# Shaping a minibinder against a YdhG-like protein

Our target is a YdhG-like domain-containing protein from Lactobacillales, possibly just one domain of it. The site is a face of beta strands, bordered by loops that carry tryptophans and charged residues.

Target sequence: MNTFTEFISAIEDPKHRARVEEVLTWVSETFPQLKTRIAWNQPMFTDHGTFIVGFSISKKHMAFTPEEAGISHFEDDLKAAKIDHTKGIVRMPWDQPFNYELLKQMIEFNIQDKAKIDKFWRPVKRT

We begin with a 64-residue minibinder, which lays its second helix across that face.

Starting binder: QFNYVEEFIKLVRERGIEDAQAIRWLLAIEADKFRDDLESSGYSEEEIRERLREFYKRAREELR

Backbone model:
Amino acid sequence: MNTFTEFISAIEDPKHRARVEEVLTWVSETFPQLKTRIAWNQPMFTDHGTFIVGFSISKKHMAFTPEEAGISHFEDDLKAAKIDHTKGIVRMPWDQPFNYELLKQMIEFNIQDKAKIDKFWRPVKRT
Amino acid sequence: QFNYVEEFIKLVRERGIEDAQAIRWLLAIEADKFRDDLESSGYSEEEIRERLREFYKRAREELR
Repeated sequence: MNTFTEFISAIEDPKHRARVEEVLTWVSETFPQLKTRIAWNQPMFTDHGTFIVGFSISKKHMAFTPEEAGISHFEDDLKAAKIDHTKGIVRMPWDQPFNYELLKQMIEFNIQDKAKIDKFWRPVKRT
Repeated sequence: QFNYVEEFIKLVRERGIEDAQAIRWLLAIEADKFRDDLESSGYSEEEIRERLREFYKRAREELR
């Protein structure tokens, strides 16, 4: 799998497929500086070689990750909006409107916070 | 019966994925698919939590 078109085409449910196409297109149009990439069979967007946001799906939701640090930064906003999430992913149920404002804020945060990071991921604290 | 953790471990090994942060993200994705199937099958929240705990434990042990 090498393209967003291939990822989208593999989605069996036509309503889920249309949602994913809409969201990925919206990101490209809203942030034209980001580059698209497929890695580990998942669609993602990068900026100057660093990971900004990646997407996945399940039976019940579309999901995205801005890295664990991105989720942590928005934890209070996520709780206030009652948005289901883990440390690693934010869930957007298929039967609910997609929260574009949250996605926009998380992408904007990562673009700014990672502006001087030249590695693919944020550095991980050693414990 | 589909075994989510065994298929995930197989994928990681077959693809030669060594990026620890990628593995964590992919594991979270697979756990979500497993959770969705358990919910659709009518398992209780307690049963789901226990099965997810075993899923993560098995993945951590096998991908050390």

Every structure here is a model, and every effect on binding is computed from those models, not measured. Each mutant is built on the baseline, the best design so far, and its mutations carry forward only if it does better. Mutated residues always belong to the binder, and their contacts to the target. Mutations come in threes, so individual explanations are inferences.

## Along the second helix

We start with p.Ala22Phe + p.Lys33Arg + p.Glu39Asp. Ala22 rests on target Trp40, Lys33 grazes Ile57 and Ser58, and Glu39 forms a salt bridge with Lys60. The modelled interface deteriorates. Arg33 gains a backbone hydrogen bond and Asp39 keeps the bridge, but Phe22 meets target Ala39 and Trp121 instead of Trp40. Its bulk may explain why binder Asp19 loses packing against both tryptophans.

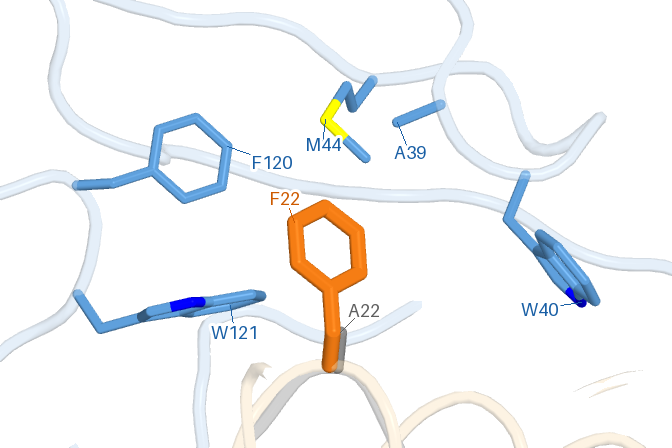
Binder p.Ala22Phe near target Trp40 and Trp121, with the old side chain gray, the new one orange and target residues blue. Here and below, any dashes link polar atoms that lie close in one sampled model; the description keeps to bonds found in a majority of the models.

Now take p.Gln21Lys + p.Leu26Phe + p.Asp32Tyr. Gln21 touches target Trp121, Arg122 and Val124, Leu26 touches Trp40, and Asp32 hydrogen-bonds to His61 and pairs with Arg91. Predicted binding weakens sharply. No reliable bound arrangement emerges, though losing the acid opposite Arg91 is a plausible cost.

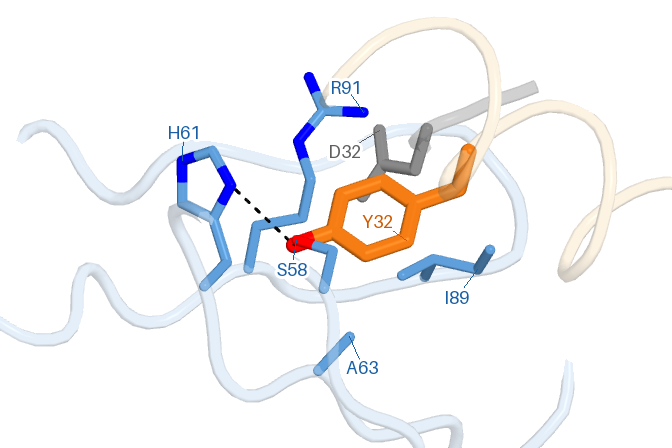
Binder p.Asp32Tyr near target His61 and Arg91.

In p.Asp19Tyr + p.Arg24His + p.Asp36Ser, we replace the loop residue against target Trp40 and Trp121, a salt bridge to Glu68, and hydrogen bonds to Ser58 and the Lys59–Lys60 backbone. The modelled interface deteriorates badly. The binder's placement becomes uncertain, perhaps because several polar anchors change together.

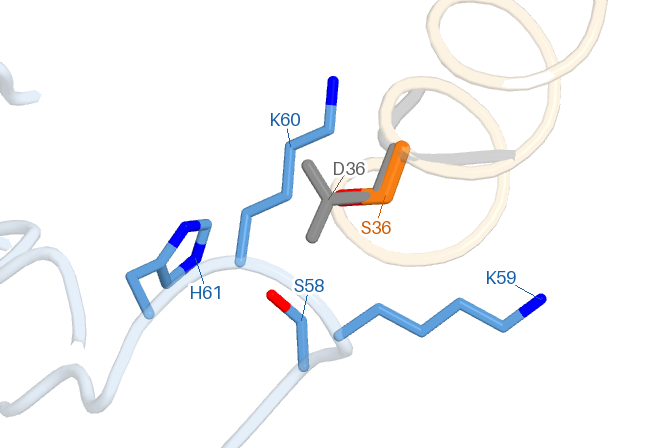
Binder p.Asp36Ser, overlaid on the baseline pose, near target Ser58, Lys59 and Lys60.

Consider p.Lys33Leu + p.Arg35Gln + p.Glu39Leu. Lys33 is marginal, Arg35 pairs with target Asp84 while sitting near the like-charged Arg91, and Glu39 pairs with Lys60. This mutant is predicted to weaken binding. Leu33 meets Ser58 and Gln35 hydrogen-bonds to Arg91, apparently too little to repay two lost salt bridges.

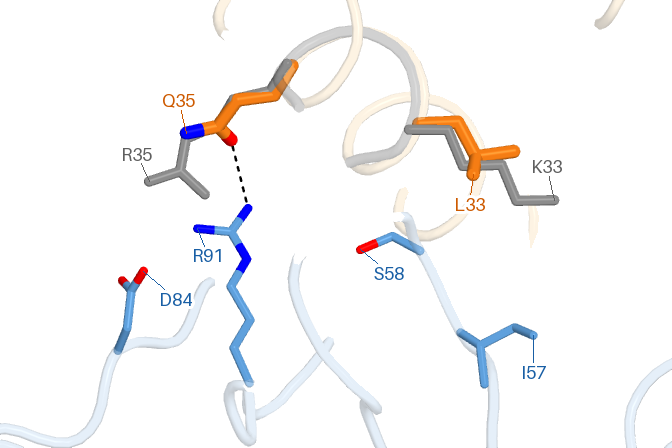
Binder p.Arg35Gln and p.Lys33Leu near target Ser58, Asp84 and Arg91.

With p.Leu26Phe + p.Arg35Ala + p.Asp36Ile, we alter contacts to target Trp40, Asp84 and the Ser58–Lys60 stretch, respectively. The modelled interface deteriorates severely. Phe26 adds Gln42, but Ala35 has no lasting partner, and Ile36 lies against Lys59, Lys60 and His61 without hydrogen bonds. Hydrocarbon probably suits this polar loop poorly.

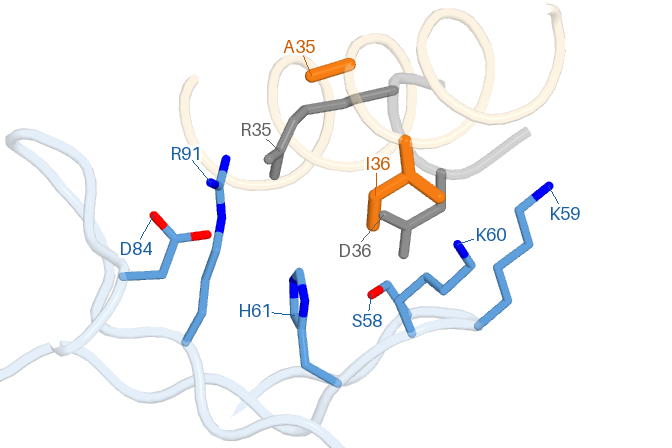
Binder p.Asp36Ile and p.Arg35Ala near target Lys59, Lys60, Asp84 and Arg91.

## Trp40 and the strand face

Next comes p.Leu11Phe + p.Asp19Asn + p.Tyr43Lys. Leu11, in the first helix, and Tyr43, in a loop, have no stable target contacts, while Asp19 touches both tryptophans. The modelled interface improves, and this becomes the baseline. Phe11 reaches target Trp40, Asn19 stays on Trp121, and Lys43 has no steady partner. Binder Gln21 also shifts toward Glu67 and Glu68. The new aromatic contact could help, though we cannot separate its share.

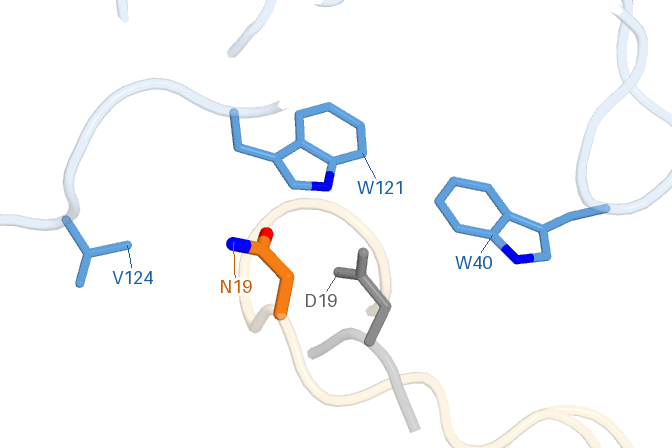
Binder p.Asp19Asn near target Trp40, Trp121 and Val124.

We turn to p.Glu14Arg + p.Trp25Phe + p.Asp37Tyr. Glu14 and Asp37 lack steady partners here, whereas Trp25 spreads over target Gln42, Met44, Phe51, Gly54, Thr65 and both tryptophans. Binding is predicted to weaken greatly. Arg14 and Tyr37 find no partners either, and Phe25 no longer reaches Gly54. The smaller ring probably underfills this hollow.

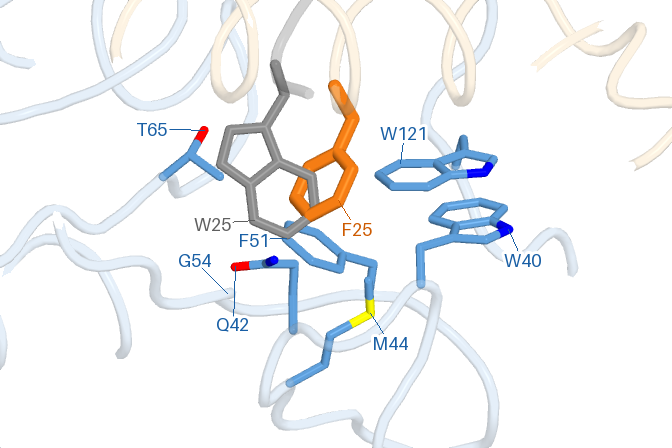
Binder p.Trp25Phe among target Met44, Phe51, Gly54 and Thr65.

What about p.Leu26Glu + p.Ile29Phe + p.Glu39Asp? Leu26 leans on target Trp40, Ile29 on Gln42 and Ser56, and Glu39 pairs with Lys60. The modelled interface deteriorates drastically, with no dependable docking to inspect. A charge beside the tryptophan and a large ring against the strands could both interfere.

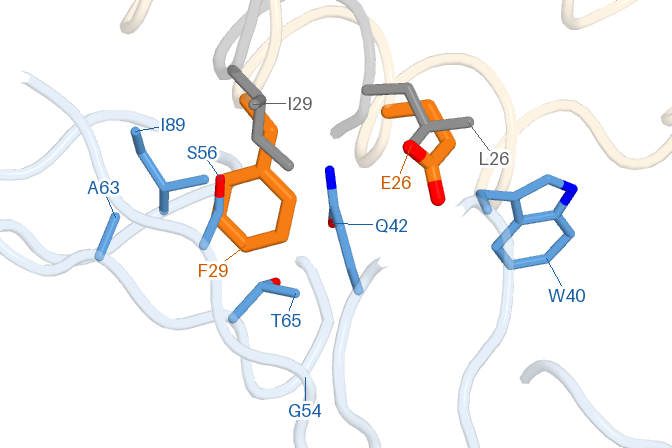
Binder p.Ile29Phe and p.Leu26Glu near target Trp40, Gln42 and Ser56.

In p.Arg15Trp + p.Ala22Val + p.Asp32Tyr, Arg15 starts out brushing target Trp40, Ala22 touching both tryptophans, and Asp32 engaging His61 and Arg91. The prediction is much weaker binding. Trp15 lies on Trp40 and Val22 keeps both neighbours, but Tyr32 makes neither the hydrogen bond nor the salt bridge. Binder Trp25 also leaves Phe51. Added bulk seems a poor substitute for charge pairing.

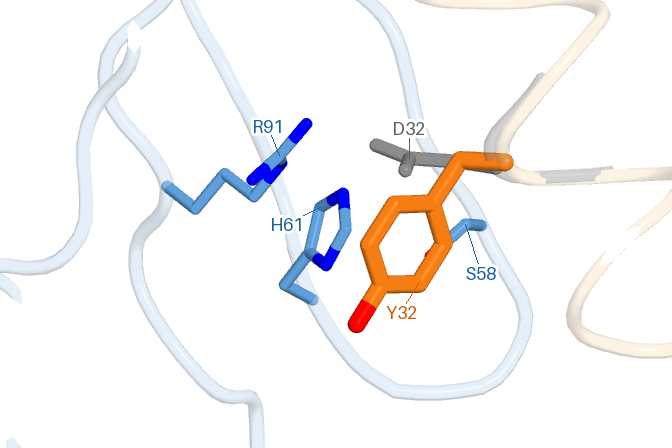
Binder p.Asp32Tyr beside target Ser58, His61 and Arg91.

## Beside Glu67 and Glu68

Our next mutant is p.Gln21Asp + p.Ser40Glu + p.Tyr56His. Gln21 hydrogen-bonds to target Glu67 and the Glu68 backbone, Ser40 hydrogen-bonds to Lys59, and Tyr56, in the third helix, has no regular contact. The combination is predicted to strengthen binding, so we adopt it as the baseline. Glu40 forms a salt bridge with Lys59, while His56 remains unengaged. Asp21 keeps the backbone bond and touches Trp121, and binder Arg24 settles against Glu68, Lys87 and Gly88. These gains may outweigh placing Asp21 beside two acids.

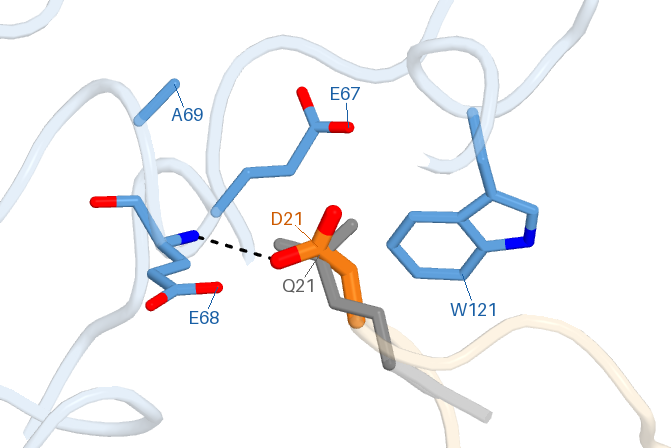
Binder p.Gln21Asp near target Glu67, Glu68 and Trp121.

Then we have p.Asp21Asn + p.Arg24Tyr + p.Glu40Asp. Asp21 faces those target acids, Arg24 pairs with Glu68, and Glu40 with Lys59. The modelled interface holds about level, and the baseline stays. Asn21 hydrogen-bonds to Glu67, Tyr24 lies against Glu68 and Lys87, and Asp40 preserves its bridge. Relieving repulsion may offset the arginine's lost pairing.

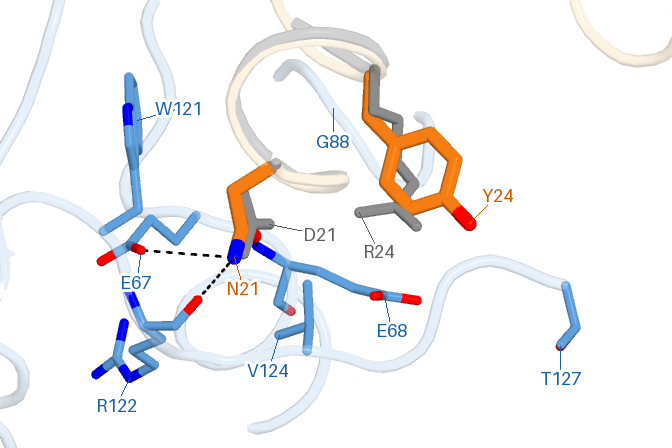
Binder p.Asp21Asn and p.Arg24Tyr near target Glu67, Glu68 and Trp121.

Now consider p.Asn19His + p.Asp21Lys + p.Leu26Met. Asn19 touches target Trp121, Asp21 bonds to the Glu68 backbone, and Leu26 touches Trp40. Predicted binding weakens substantially. His19 and Met26 keep their partners, and Lys21 even pairs with Glu67. But the Glu68 backbone bond goes, as does binder Arg24's packing, so the longer lysine may disturb this corner.

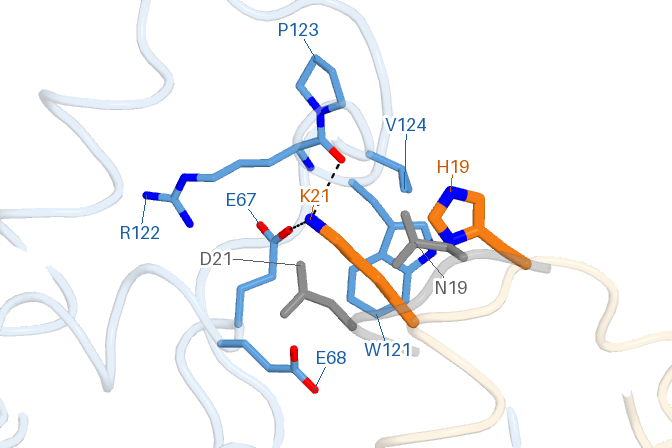
Binder p.Asp21Lys and p.Asn19His near target Glu67, Glu68 and Trp121.

The mutations p.Ala22Met + p.Trp25Ser + p.Glu39Trp replace the alanine by the target's tryptophans, the ring on its strands, and the acid facing Lys60. The modelled interface deteriorates dramatically. The binder finds no convincing position, plausibly because serine leaves the central hollow empty.

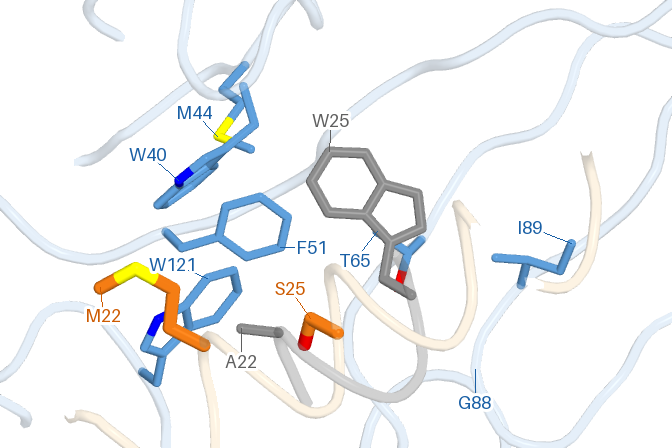
Binder p.Trp25Ser and p.Ala22Met near target Trp40, Met44, Phe51 and Trp121.

In p.Asp21Asn + p.Arg24Tyr + p.Ala28Asp, we revisit the pair facing target Glu67 and Glu68, and change an alanine resting on Ile89. Predicted binding is essentially unchanged, so nothing carries forward. Asn21 keeps the backbone bond, Tyr24 touches Lys87, and Asp28 hydrogen-bonds to Thr86, while binder Glu40 loses its bridge. Gains and losses appear to cancel.

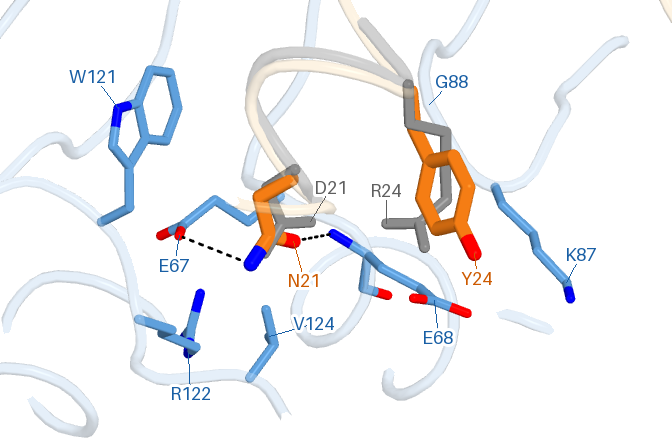
Binder p.Asp21Asn and p.Arg24Tyr near target Glu67, Glu68 and Lys87.

## The tryptophan rim and its neighbours

Take p.Phe11Leu + p.Ile17Leu + p.Arg24Gln. Phe11 and Ile17 both touch target Trp40, and Arg24 pairs with Glu68. The modelled interface deteriorates. Leu17 keeps its contact, but Leu11 falls short and binder Leu26 loses Trp40 too. Gln24 retains Lys87 and Gly88 without Glu68. Since position 24 tolerates tyrosine alongside Asn21, thinner packing around Trp40 may matter as well as charge.

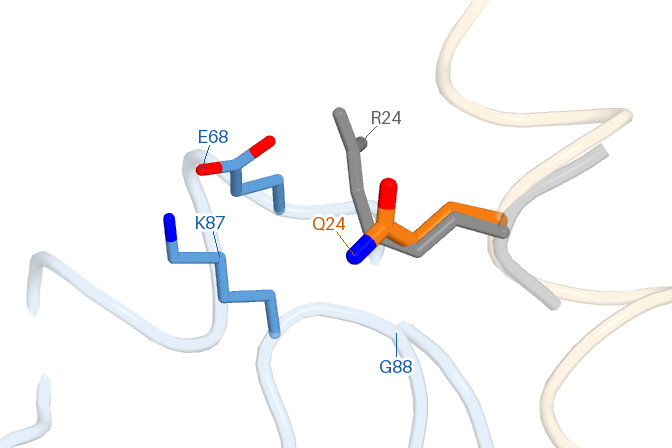
Binder p.Arg24Gln near target Glu68, Lys87 and Gly88.

With p.Phe11Lys + p.Ile29Tyr + p.Glu39Leu, we change residues touching target Trp40, Gln42 and Ser56, and Lys60, respectively. This is predicted to weaken binding heavily. Lys11 loses contact, Leu39 touches Lys60 without pairing, and Tyr29 keeps only Gln42. Binder Trp25 leaves Met44, suggesting that the neighbouring tyrosine unsettles the central fit.

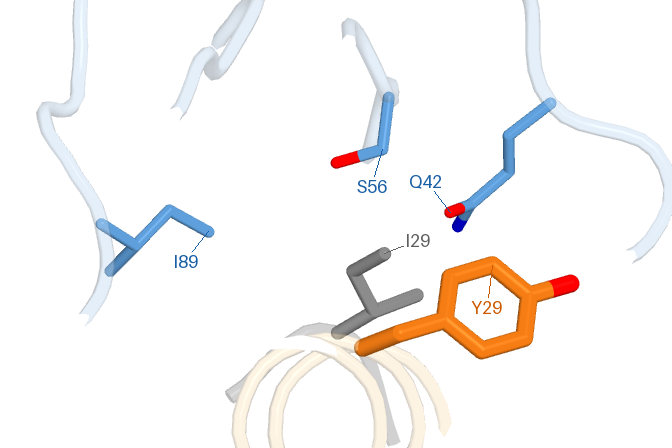
Binder p.Ile29Tyr near target Gln42, Ser56 and Ile89.

Next is p.Asn19Glu + p.Ala22Asn + p.Ile29Leu. Asn19 touches target Trp121, Ala22 both tryptophans, and Ile29 the strand residues Gln42 and Ser56. The modelled interface deteriorates steeply. Glu19 disengages, Asn22 hydrogen-bonds to Trp121, and binder Phe11 loses Trp40, so the rim may be crowded. Leu29 keeps both partners, and its contacts do not explain the decline.

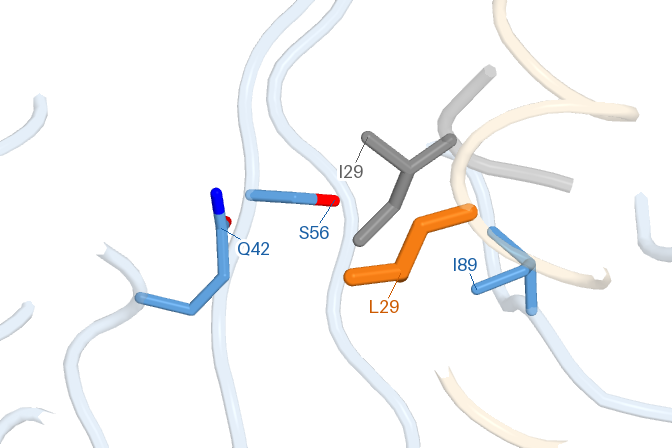
Binder p.Ile29Leu near target Gln42, Ser56 and Ile89.

What happens with p.Asp21Phe + p.Ala22Glu + p.Asp36Asn? Asp21 bonds to the target's Glu68 backbone, Ala22 sits by the tryptophans, and Asp36 bonds to the Lys59 backbone. Binding is expected to weaken greatly. Phe21 packs broadly and Glu22 hydrogen-bonds to both tryptophans, yet both backbone bonds disappear, along with binder Arg24's packing. The larger side chains probably compromise the close fit.

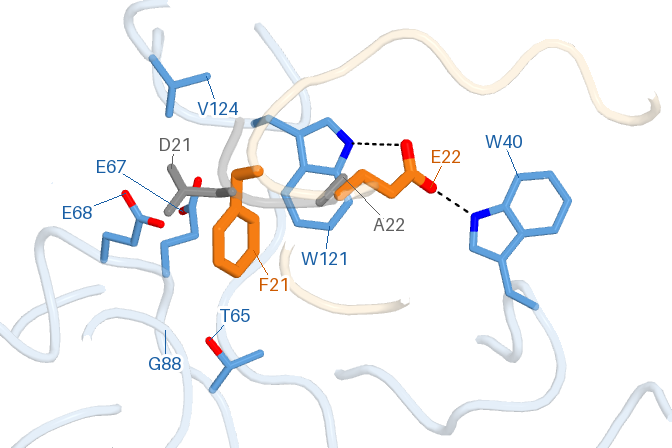
Binder p.Asp21Phe and p.Ala22Glu near target Trp40, Glu67, Glu68 and Trp121.

In p.Ile17Tyr + p.Asp36Phe + p.Glu39Leu, we replace the loop isoleucine on target Trp40 and the acids facing Lys59 and Lys60. The modelled interface deteriorates severely, and no trustworthy binding geometry remains. Removing two acids opposite those lysines is a likely contributor.

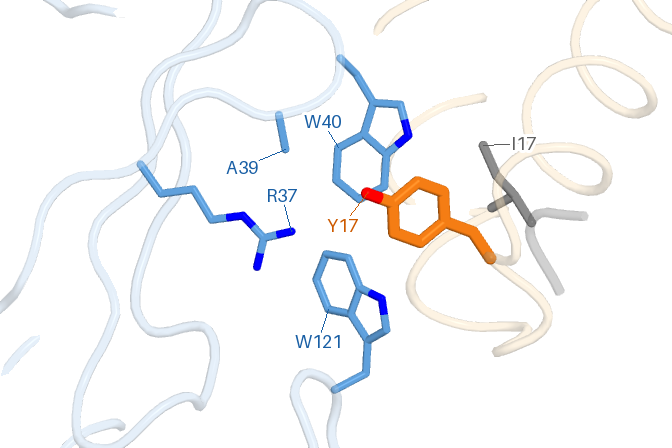
Binder p.Ile17Tyr near target Arg37, Ala39, Trp40 and Trp121.

## What the target asks of a binder

The best design carries p.Leu11Phe + p.Asp19Asn + p.Gln21Asp + p.Ser40Glu + p.Tyr43Lys + p.Tyr56His. Its interface is confidently modelled, and it is predicted to bind more strongly than the starting design.

Final binder: QFNYVEEFIKFVRERGIENADAIRWLLAIEADKFRDDLEESGKSEEEIRERLREFHKRAREELR

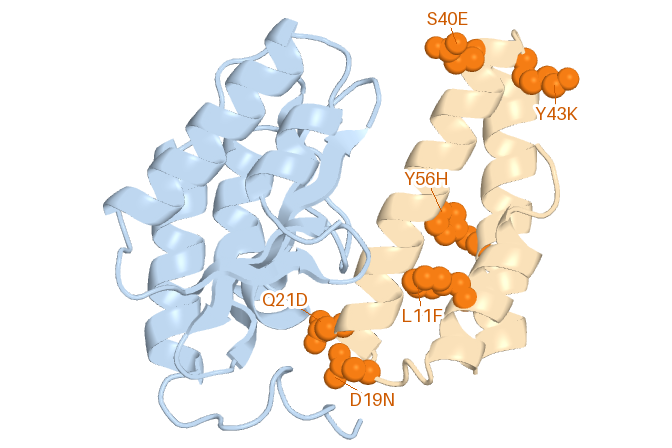
The final complex, with the target pale blue, the binder pale orange and side chains that differ from the start shown as orange spheres.

Remembering that no mutation is tested alone, the predictions favor a large aromatic, binder Trp25, in the hollow around target Met44 and Phe51, with Ile29 beside it. Around target Trp40, they favor binder Phe11, Ile17 and Leu26, plus a small Ala22. Every mutant that enlarges position 22 fares worse.

At the edges, they favor short polar residues: asparagine at binder position 19, and aspartate or asparagine at 21, where the side chain can reach the target's Glu68 backbone. Arg24 suits that corner, though tyrosine is tolerated alongside Asn21. Acids suit the basic end of the site, with binder Asp32 facing target His61 and Arg91, and binder Asp36, Glu39 and Glu40 facing the Lys59–Lys60 loop.

The predictions argue against shrinking Trp25, crowding the tryptophan rim, placing lysine or phenylalanine at 21, or trading those acids for hydrophobic bulk. In these models, a new contact is often a poor bargain when the surrounding fit gives way.